Scientist: How does an antibody grip a methionine-rich helical surface studded with charges, beside a loop whose backbone offers hydrogen bonds? That is the problem at this site on MJ0746, an uncharacterized protein from Methanocaldococcus jannaschii.

The target sequence: MELDLINEHKIGVTKGTELEKEVQANFEGECKEVGLYLAMARQAQREGLPEVAEVLIRIAMEEAQHAAHFAEMNGLISENLKENIEMMLKGECMANKEKKAAATKAKELGIDPAHDFFDESSRDEARHAKMLKGILDRYFK

The starting antibody Fv: VH: QVQLVQSGAEVKKPGASVKVSCKAFGYNIYISFMHWVRQAPGQGLEWVGWIVSKFDKERYAQKFQGRVTMTRDTSISTAYMELSRLRSDDTAVYYCARDKTSEFWILDSWGQGTMVTVSS VL: DIQMTQSPSSVSASVGDRVTIACQASQYIDDLLNWYQQRPGKAPQLLIYKASTLESGVPSRFSGSGSGTDFTLTINSLQPEDFATYYCQQAYDELLTFGGGTKLEIK

Predicted complex (target, then binder):
């Protein structure tokens, strides 16, 4: 059955317009704030304020939802889901190696906590790459 | 259909800079790697570098490090390569090329090339 | 950097011939090797990627093989439009490098 619809969602509606820079600034700001609110939530947990941490996590997720919408408005992902996953897979592969290199540098500098987290997150990026590859292999041949 | 259309030929003097543009049609330049490759008259292909907007990253061949800058303006779907402190051996055709999304480091679409001539 | 060595630098052949072009990497690159065709006055075009996979629209008379350090491009039943220069390119390292090229001349 062919669908005849109006008001369909479109990617890139603000791209090339006077709003593009404002949308981009909001995307980047909201992305940064997700990390900051989650860092504050970790702080609240250490201070014995779990109910404050829960509020901060909720705010972070709302900022993440805003960032996703702004990314779509400026065409920061394509209309093709397979292509988006393929590009993120490349990003995870690059991040895996770059974080390992940073872990090595942290070890040279004697900064053990930095080494430990860069090394851990490097392994996380490898796992993310495998997850994205699995999606491609199963659903996008 | 993917198409890359480059700016026109340039004639420059030694010591000047040149900025070549590459306008993309039929795909989203933000999510792809864009490569620049040059070819001196009668010579082979030489990779200059790549840029990818999505990850805010670029890499340049060692030979060009410090003289080349790659940028893009996604609002007009255009990538740029600027080469500074030009010398006569920079005379070449400069190509932009798109990286294939499904694999690393495969140049599956090429611009028509831009001739840059560096002469006194 | 990974150096790519092509041989021969040029070859003359007749329509209908089988031609083989070699490419050697200075280190192990798995099957991560691409082949490009450049006709005179034109931009290069992708022919083969990952050593043996034909790009969409490439005639089946083209084939590639190899892994590790030694790779070949084969053109079966050479056609007049195959007059061009052929380049290999390693895709193992993010710092791409090309072979020196092989010019195919039709007798």
């Amino acid at each position: 059955m062919e669908l005849d619809l109006i008001n369909e969602h479109k990617i890139g509606v603000t791209k090339g317009t006077e709003l593009e820079k404002e949308v981009q600034a909001n995307f980047e700001g909201e992305c940064k704030e997700v990390g900051l609110y989650l860092a504050m939530a970790r702080q609240a947990q250490r201070e014995g304020l779990p109910e404050v941490a829960e509020v901060l996590i909720r705010i972070a997720m709302e900022e993440a939802q805003h960032a996703a919408h702004f990314a779509e408005m400026n065409g920061l992902i394509s209309e093709n889901l397979k292509e988006n996953i393929e590009m993120m897979l490349k990003g995870e592969c690059m991040a895996n190696k770059e974080k390992k290199a940073a872990a090595t540098k942290a070890k040279e500098l004697g900064i053990d906590p930095a080494h430990d987290f860069f090394d851990e997150s490097s392994r996380d990026e490898a796992r993310h790459a495998k997850m994205l590859k699995g999606i491609l292999d199963r659903y996008f041949k | 259909q993917v198409q890359l259309v480059q700016s026109g030929a340039e004639v420059k003097k030694p010591g000047a800079s040149v900025k070549v543009s590459c306008k993309a049609f039929g795909y989203n330049i933000y999510i792809s790697f864009m490569h620049w490759v040059r070819q001196a008259p009668g010579q082979g292909l030489e990779w200059v570098g790549w840029i990818v907007s999505k990850f805010d990253k670029e890499r340049y061949a060692q030979k060009f490090q410090g003289r080349v800058t790659m940028t893009r303006d996604t609002s007009i779907s255009t990538a740029y390569m600027e080469l500074s402190r030009l010398r006569s051996d920079d005379t070449a055709v400069y190509y932009c090329a798109r990286d294939k999304t499904s694999e690393f480091w495969i140049l599956d679409s090429w611009g028509q090339g831009t001739m840059v001539t560096v002469s006194s | 950097d990974i150096q790519m060595t092509q041989s021969p630098s040029s070859v003359s052949a007749s329509v209908g011939d089988r031609v083989t072009i070699a490419c050697q990497a200075s280190q192990y690159i798995d099957d991560l090797l691409n082949w490009y065709q450049q006709r005179p006055g034109k931009a290069p075009q992708l022919l083969i990627y990952k050593a043996s996979t034909l790009e969409s629209g490439v005639p089946s008379r083209f084939s590639g093989s190899g892994s590790g350090t030694d790779f070949t491009l084969t053109i079966n039943s050479l056609q007049p439009e195959d007059f061009a220069t052929y380049y290999c390119q390693q895709a193992y390292d993010e710092l791409l490098t090309f072979g020196g090229g092989t010019k195919l001349e039709i007798k």

Colleague: Every structure here, and every gain, loss or unchanged result, is a computational estimate rather than a measurement. Numbering is sequential along each chain; binder residues carry VH or VL, and all others belong to the target. Initially, VH Phe33, Trp50, Phe55 and Phe104 cover the helix around Met87, Lys90 and Met94, while VH Asn28 and Tyr30 meet the loop at Gly75 and Leu76.

Scientist: Should the first trial, VH Lys54Ile with VH Thr101Val, bind worse than the start?

Colleague: No, it is predicted to bind slightly better, and becomes the template, our best design so far. VH position 54 trades a Leu76 backbone hydrogen bond and Met88 contact for packing against Met87. VH Val101 gives up threonine's bond to Glu86, but touches Glu83 and bonds to Lys90 through its own backbone. Nonpolar packing may suit these spots, though neither replacement is tested alone.

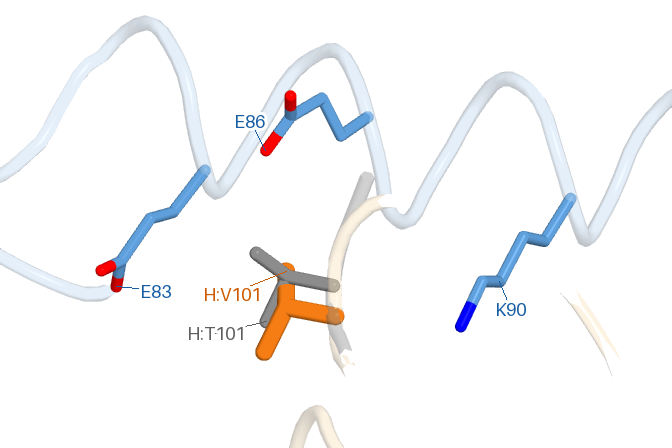
VH Thr101Val, with the old side chain gray, the new one orange, and target Glu83, Glu86 and Lys90 blue. Throughout, dashed lines are the polar contacts of just the one model drawn; a bond that most other predictions lack is treated as absent in the text.

Scientist: After VH Phe104Met and VL Asp93Ser, how well does it bind?

Colleague: Less well than the template, by prediction. The methionine keeps Lys90 and Met94 but misses Cys93, and VH Asp99 loses its salt bridge to Lys90. VL position 93 has no lasting contact either way, so I suspect the missing ring.

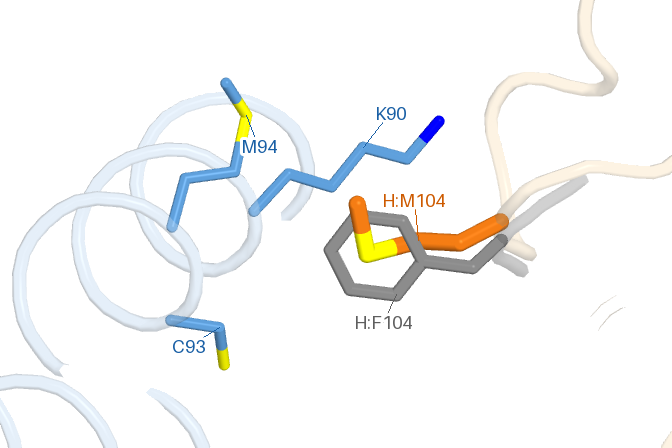
VH Phe104Met beside target Lys90, Cys93 and Met94.

Scientist: Help me understand how VH Ile31Trp with VH Phe33Val affects recognition.

Colleague: Predicted recognition suffers. Where isoleucine only grazes the loop, tryptophan lies along Leu76, Ile77 and Ser78 and bonds to the Gly75 and Leu76 backbone. But the small valine nearly loses Met87 and Met94, which may outweigh that gain.

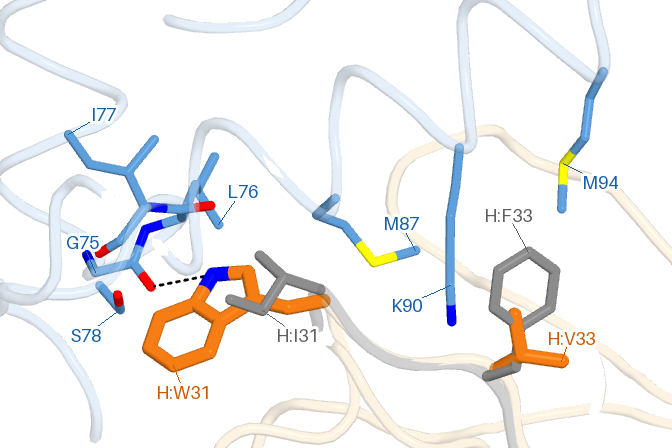
VH Ile31Trp and Phe33Val with target Gly75 to Ser78, Met87, Lys90 and Met94.

Scientist: Is VH Ile31Arg with VH Phe104Trp predicted to bind more strongly?

Colleague: Yes, slightly, and both enter the template. Arginine, a flexible hydrogen-bond donor, reaches the Gly75 and Leu76 backbone while resting against Ile77 and Ser78. Tryptophan keeps phenylalanine's contacts with Lys90, Cys93 and Met94. The added hold on the loop plausibly helps, although the VH Asp99 salt bridge disappears.

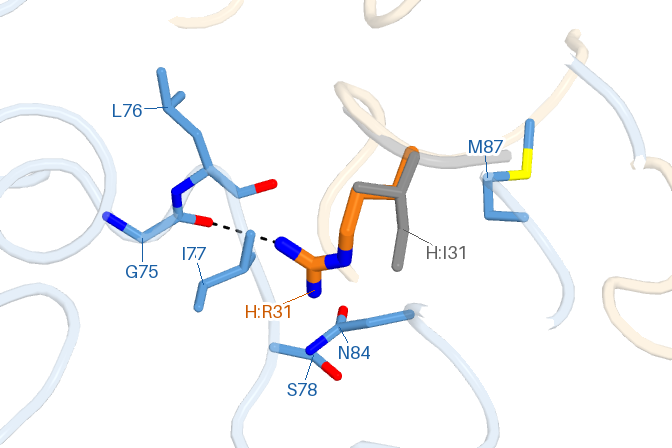
VH Ile31Arg with target Gly75 to Ser78, Asn84 and Met87.

Scientist: Should we expect VH Arg31Tyr with VH Trp50Met to bind worse than the template?

Colleague: Yes, far worse in the predictions. Tyrosine leaves the loop for Glu83, Asn84 and Met87, and methionine scarcely reaches Met94, which the tryptophan covered. VH Trp104 loses Met94 too. Loosening two parts of the site together may explain the large drop.

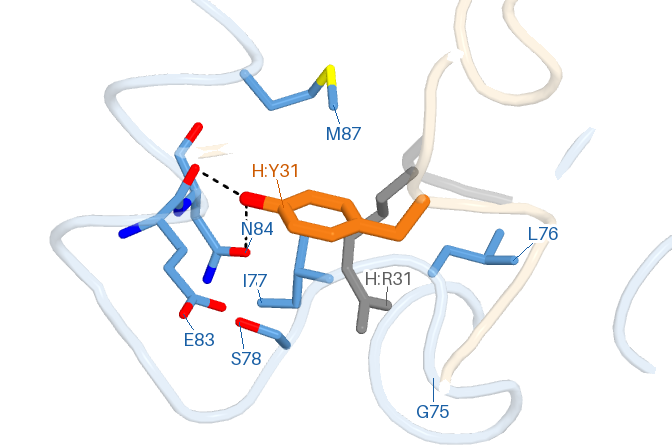
VH Arg31Tyr with target Gly75 to Ser78, Glu83, Asn84 and Met87.

Scientist: How well does it bind after VH Ser102Tyr?

Colleague: About as well as before, by prediction, so the template stands. Serine hardly meets the target, whereas tyrosine hydrogen-bonds to Glu83 and lies against it and Glu86. However, the backbones of VH Lys100 and Val101 release Lys90, perhaps cancelling the benefit.

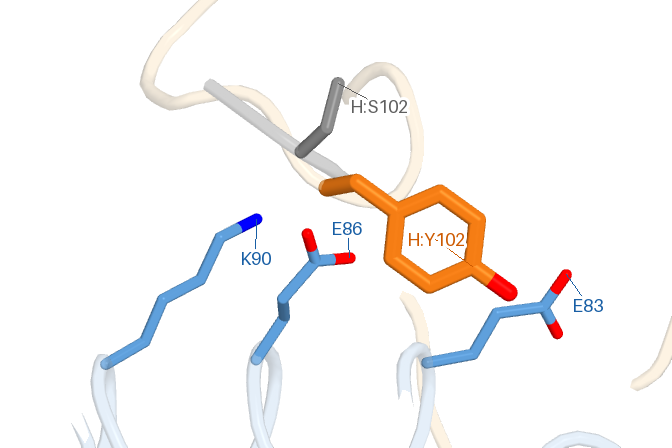
VH Ser102Tyr near target Glu83, Glu86 and Lys90.

Scientist: What do VH Asn28Gln and VH Phe33Val do to recognition?

Colleague: Modelled recognition suffers. The longer glutamine loses asparagine's bond to the Gly75 backbone, and valine lets go of Met87 and Met94. Both trials containing this valine fall behind, suggesting the ring matters, though neither isolates it.

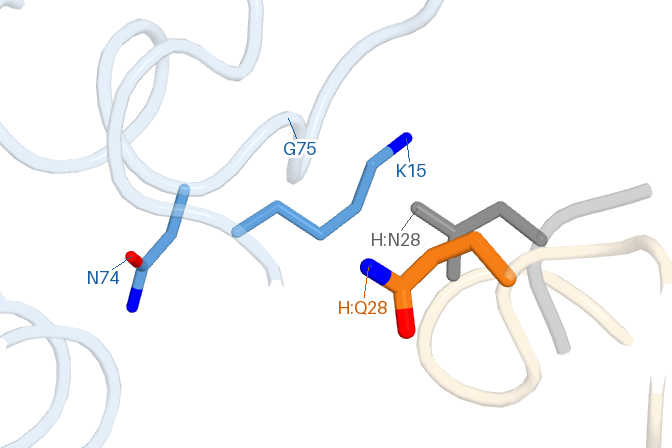
VH Asn28Gln near target Lys15, Asn74 and Gly75.

Scientist: Is the reversal VH Trp104Phe predicted to bind more strongly?

Colleague: No, it appears comparable, and tryptophan stays. Either ring covers Lys90, Cys93 and Met94. That suggests VH Arg31 supplied the slight gain when it arrived alongside the tryptophan.

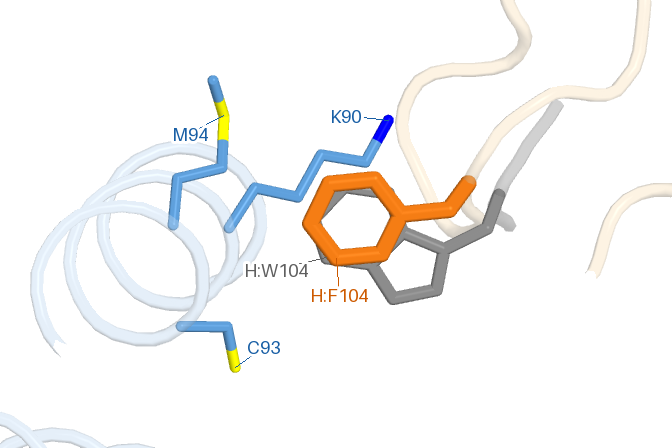
VH Trp104Phe beside target Lys90, Cys93 and Met94.

Scientist: In choosing what to keep, should we expect weaker binding from VH Arg31Leu with VH Val101Ser?

Colleague: Probably yes, though this prediction is less certain. Leucine still touches Ile77 and Ser78, but its side chain cannot hydrogen-bond to the loop. Serine adds a bond to Glu86 and the VH Asp99 salt bridge returns, yet some packing on Met87, Lys90 and Met94 goes. The losses seem to dominate.

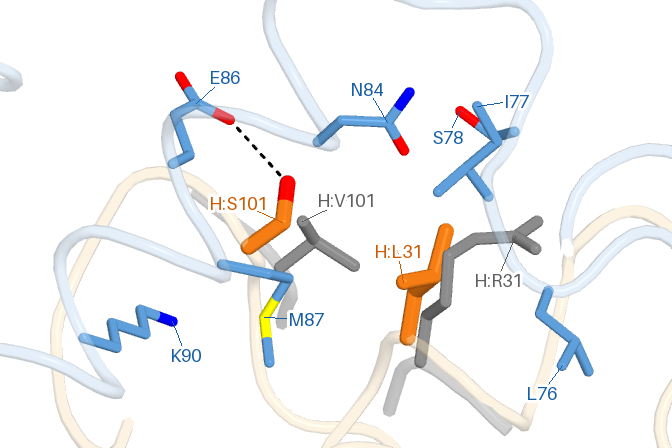
VH Arg31Leu and Val101Ser with target Leu76 to Ser78, Glu86 and Lys90.

Scientist: After VH Asp99Glu, how well does it bind?

Colleague: It is predicted to bind better, and becomes the template. Aspartate has no stable target contact by this stage, whereas glutamate forms a salt bridge with Lys90. Its extra methylene presumably brings the same charge within reach. Nearby, VH Phe33 gains Lys90, and VH Trp104 now covers Leu89, Lys90 and Cys93.

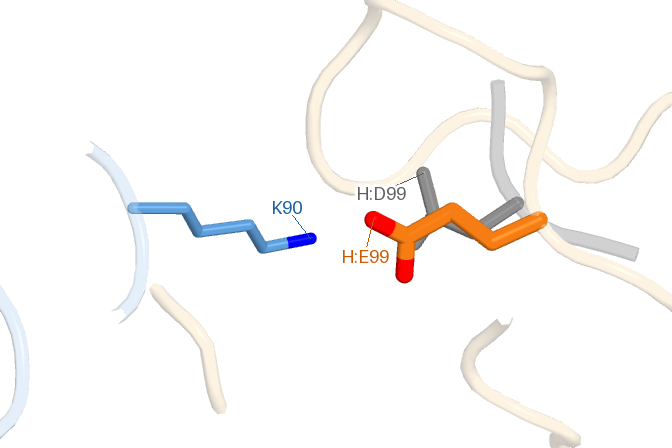
VH Asp99Glu with target Lys90.

Scientist: I wonder how VH Arg31Ile with VH Val101Thr affects recognition.

Colleague: It is expected to suffer. Isoleucine preserves packing from Leu76 to Ser78 but lacks arginine's bond to the Gly75 backbone, and threonine only brushes Glu83, where valine sat against it. Either loss could contribute.

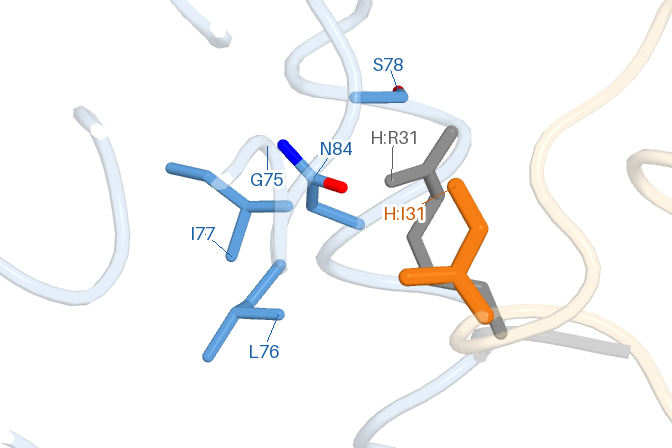
VH Arg31Ile with target Gly75 to Ser78 and Asn84.

Scientist: Is VH Ser102Tyr with VH Trp104Glu predicted to bind more strongly?

Colleague: No, it appears to bind far more weakly. Tyrosine swaps serine's current bond to Glu86 for one to Glu83. Glutamate keeps only Lys90, abandoning Leu89 and Cys93. Since the tyrosine alone was neutral on an earlier template, the likelier cause is a charge replacing a broad ring on a largely nonpolar patch.

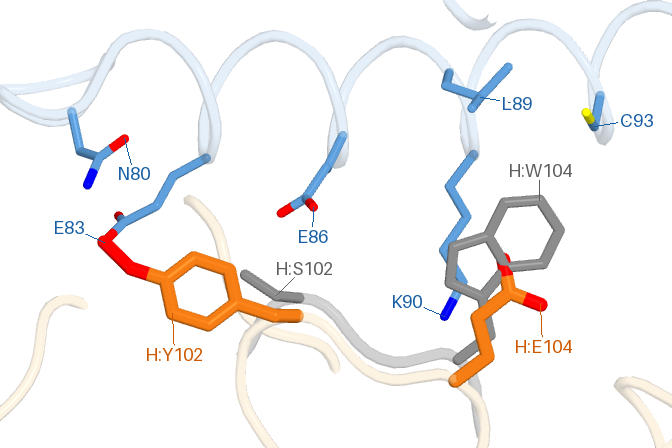
VH Ser102Tyr and Trp104Glu with target Glu83, Glu86, Leu89, Lys90 and Cys93.

Scientist: Should VH Lys57Met bind worse than the template?

Colleague: No, predicted binding is about the same, and lysine stays. Methionine forfeits the Glu98 salt bridge but still touches that residue and adds Met94, as do VH Phe55 and Trp105. The extra packing may compensate for the lost charge pair.

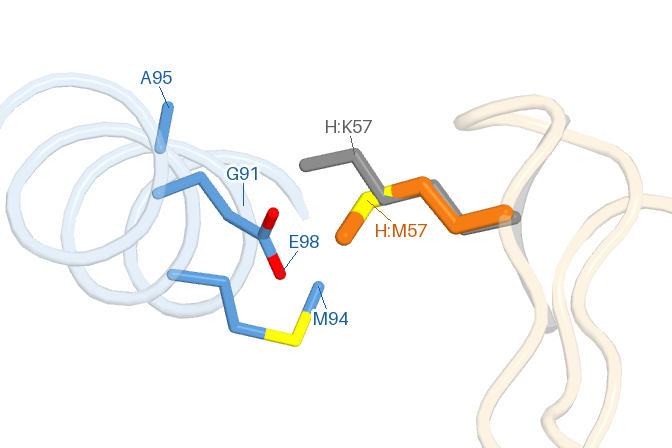
VH Lys57Met near target Gly91, Met94, Ala95 and Glu98.

Scientist: How does binding look after VH Arg31Leu and VH Trp104Phe?

Colleague: Weaker than before, as computed. Leucine loses the Gly75 bond and Leu76 contact, while phenylalanine exchanges Leu89 for Met94. That ring swap was neutral earlier, which points tentatively to the missing arginine.

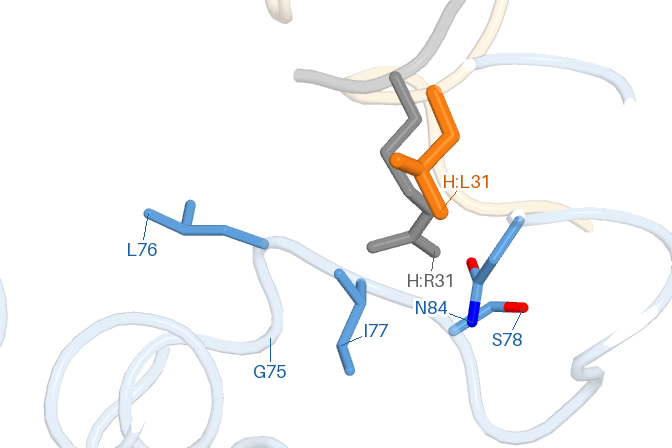
VH Arg31Leu with target Gly75 to Ser78 and Asn84.

Scientist: What is the effect on recognition of VH Met34Ile with VH Trp104Phe?

Colleague: Predicted recognition suffers slightly. Phenylalanine again trades Leu89 for Met94, and neither residue at VH position 34 steadily touches the target. VH Arg31 slips off Leu76 and VH Phe33 off Lys90, but the contacts do not reveal which replacement is responsible.

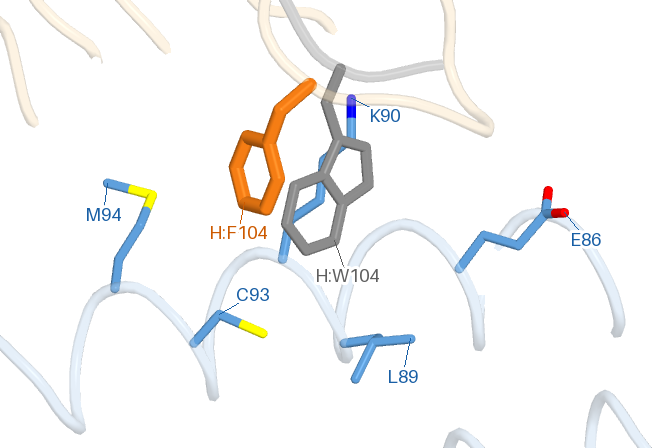
VH Trp104Phe with target Glu86, Leu89, Lys90, Cys93 and Met94.

Scientist: Which design is best overall?

Colleague: The template carrying VH Ile31Arg, Lys54Ile, Asp99Glu, Thr101Val and Phe104Trp. It is predicted to bind far better than the start, with moderate confidence in the modelled interface.

Its sequence: VH: QVQLVQSGAEVKKPGASVKVSCKAFGYNIYRSFMHWVRQAPGQGLEWVGWIVSIFDKERYAQKFQGRVTMTRDTSISTAYMELSRLRSDDTAVYYCAREKVSEWWILDSWGQGTMVTVSS VL: DIQMTQSPSSVSASVGDRVTIACQASQYIDDLLNWYQQRPGKAPQLLIYKASTLESGVPSRFSGSGSGTDFTLTINSLQPEDFATYYCQQAYDELLTFGGGTKLEIK

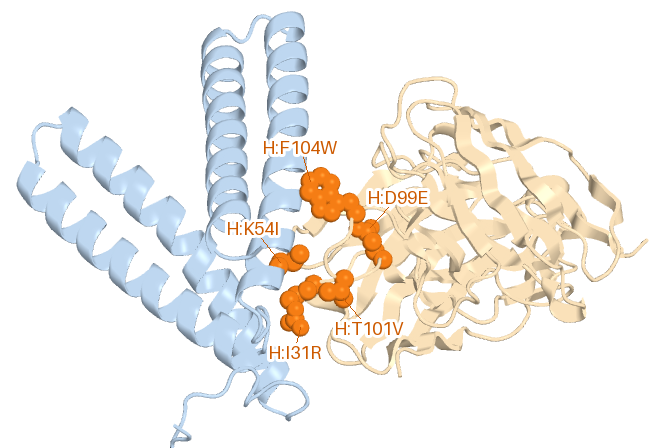
The final complex, with the target pale blue, the binder pale orange and side chains differing from the start as orange spheres.

Scientist: So what does this target want from a binder?

Colleague: The predictions favor nonpolar cover along the helix from Met87 to Met94, framed by polar groups long enough to reach their partners. That means aromatic rings at VH 33, 50 and 104, alongside the unvaried VH Phe55, with isoleucine at VH 54 and valine at VH 101 modestly favored as a pair. Glutamate at VH 99, paired with Lys90, has the clearest individual support. Arginine at VH 31 appears to suit the loop by combining packing with backbone hydrogen bonding, while VH 57 accepts lysine or methionine beside Glu98.

The predictions disfavor replacing those rings with smaller nonaromatic or charged side chains, and giving up the bonds to the Gly75 backbone, though that evidence comes from paired replacements. Extra contacts seem to offer little when they displace existing ones.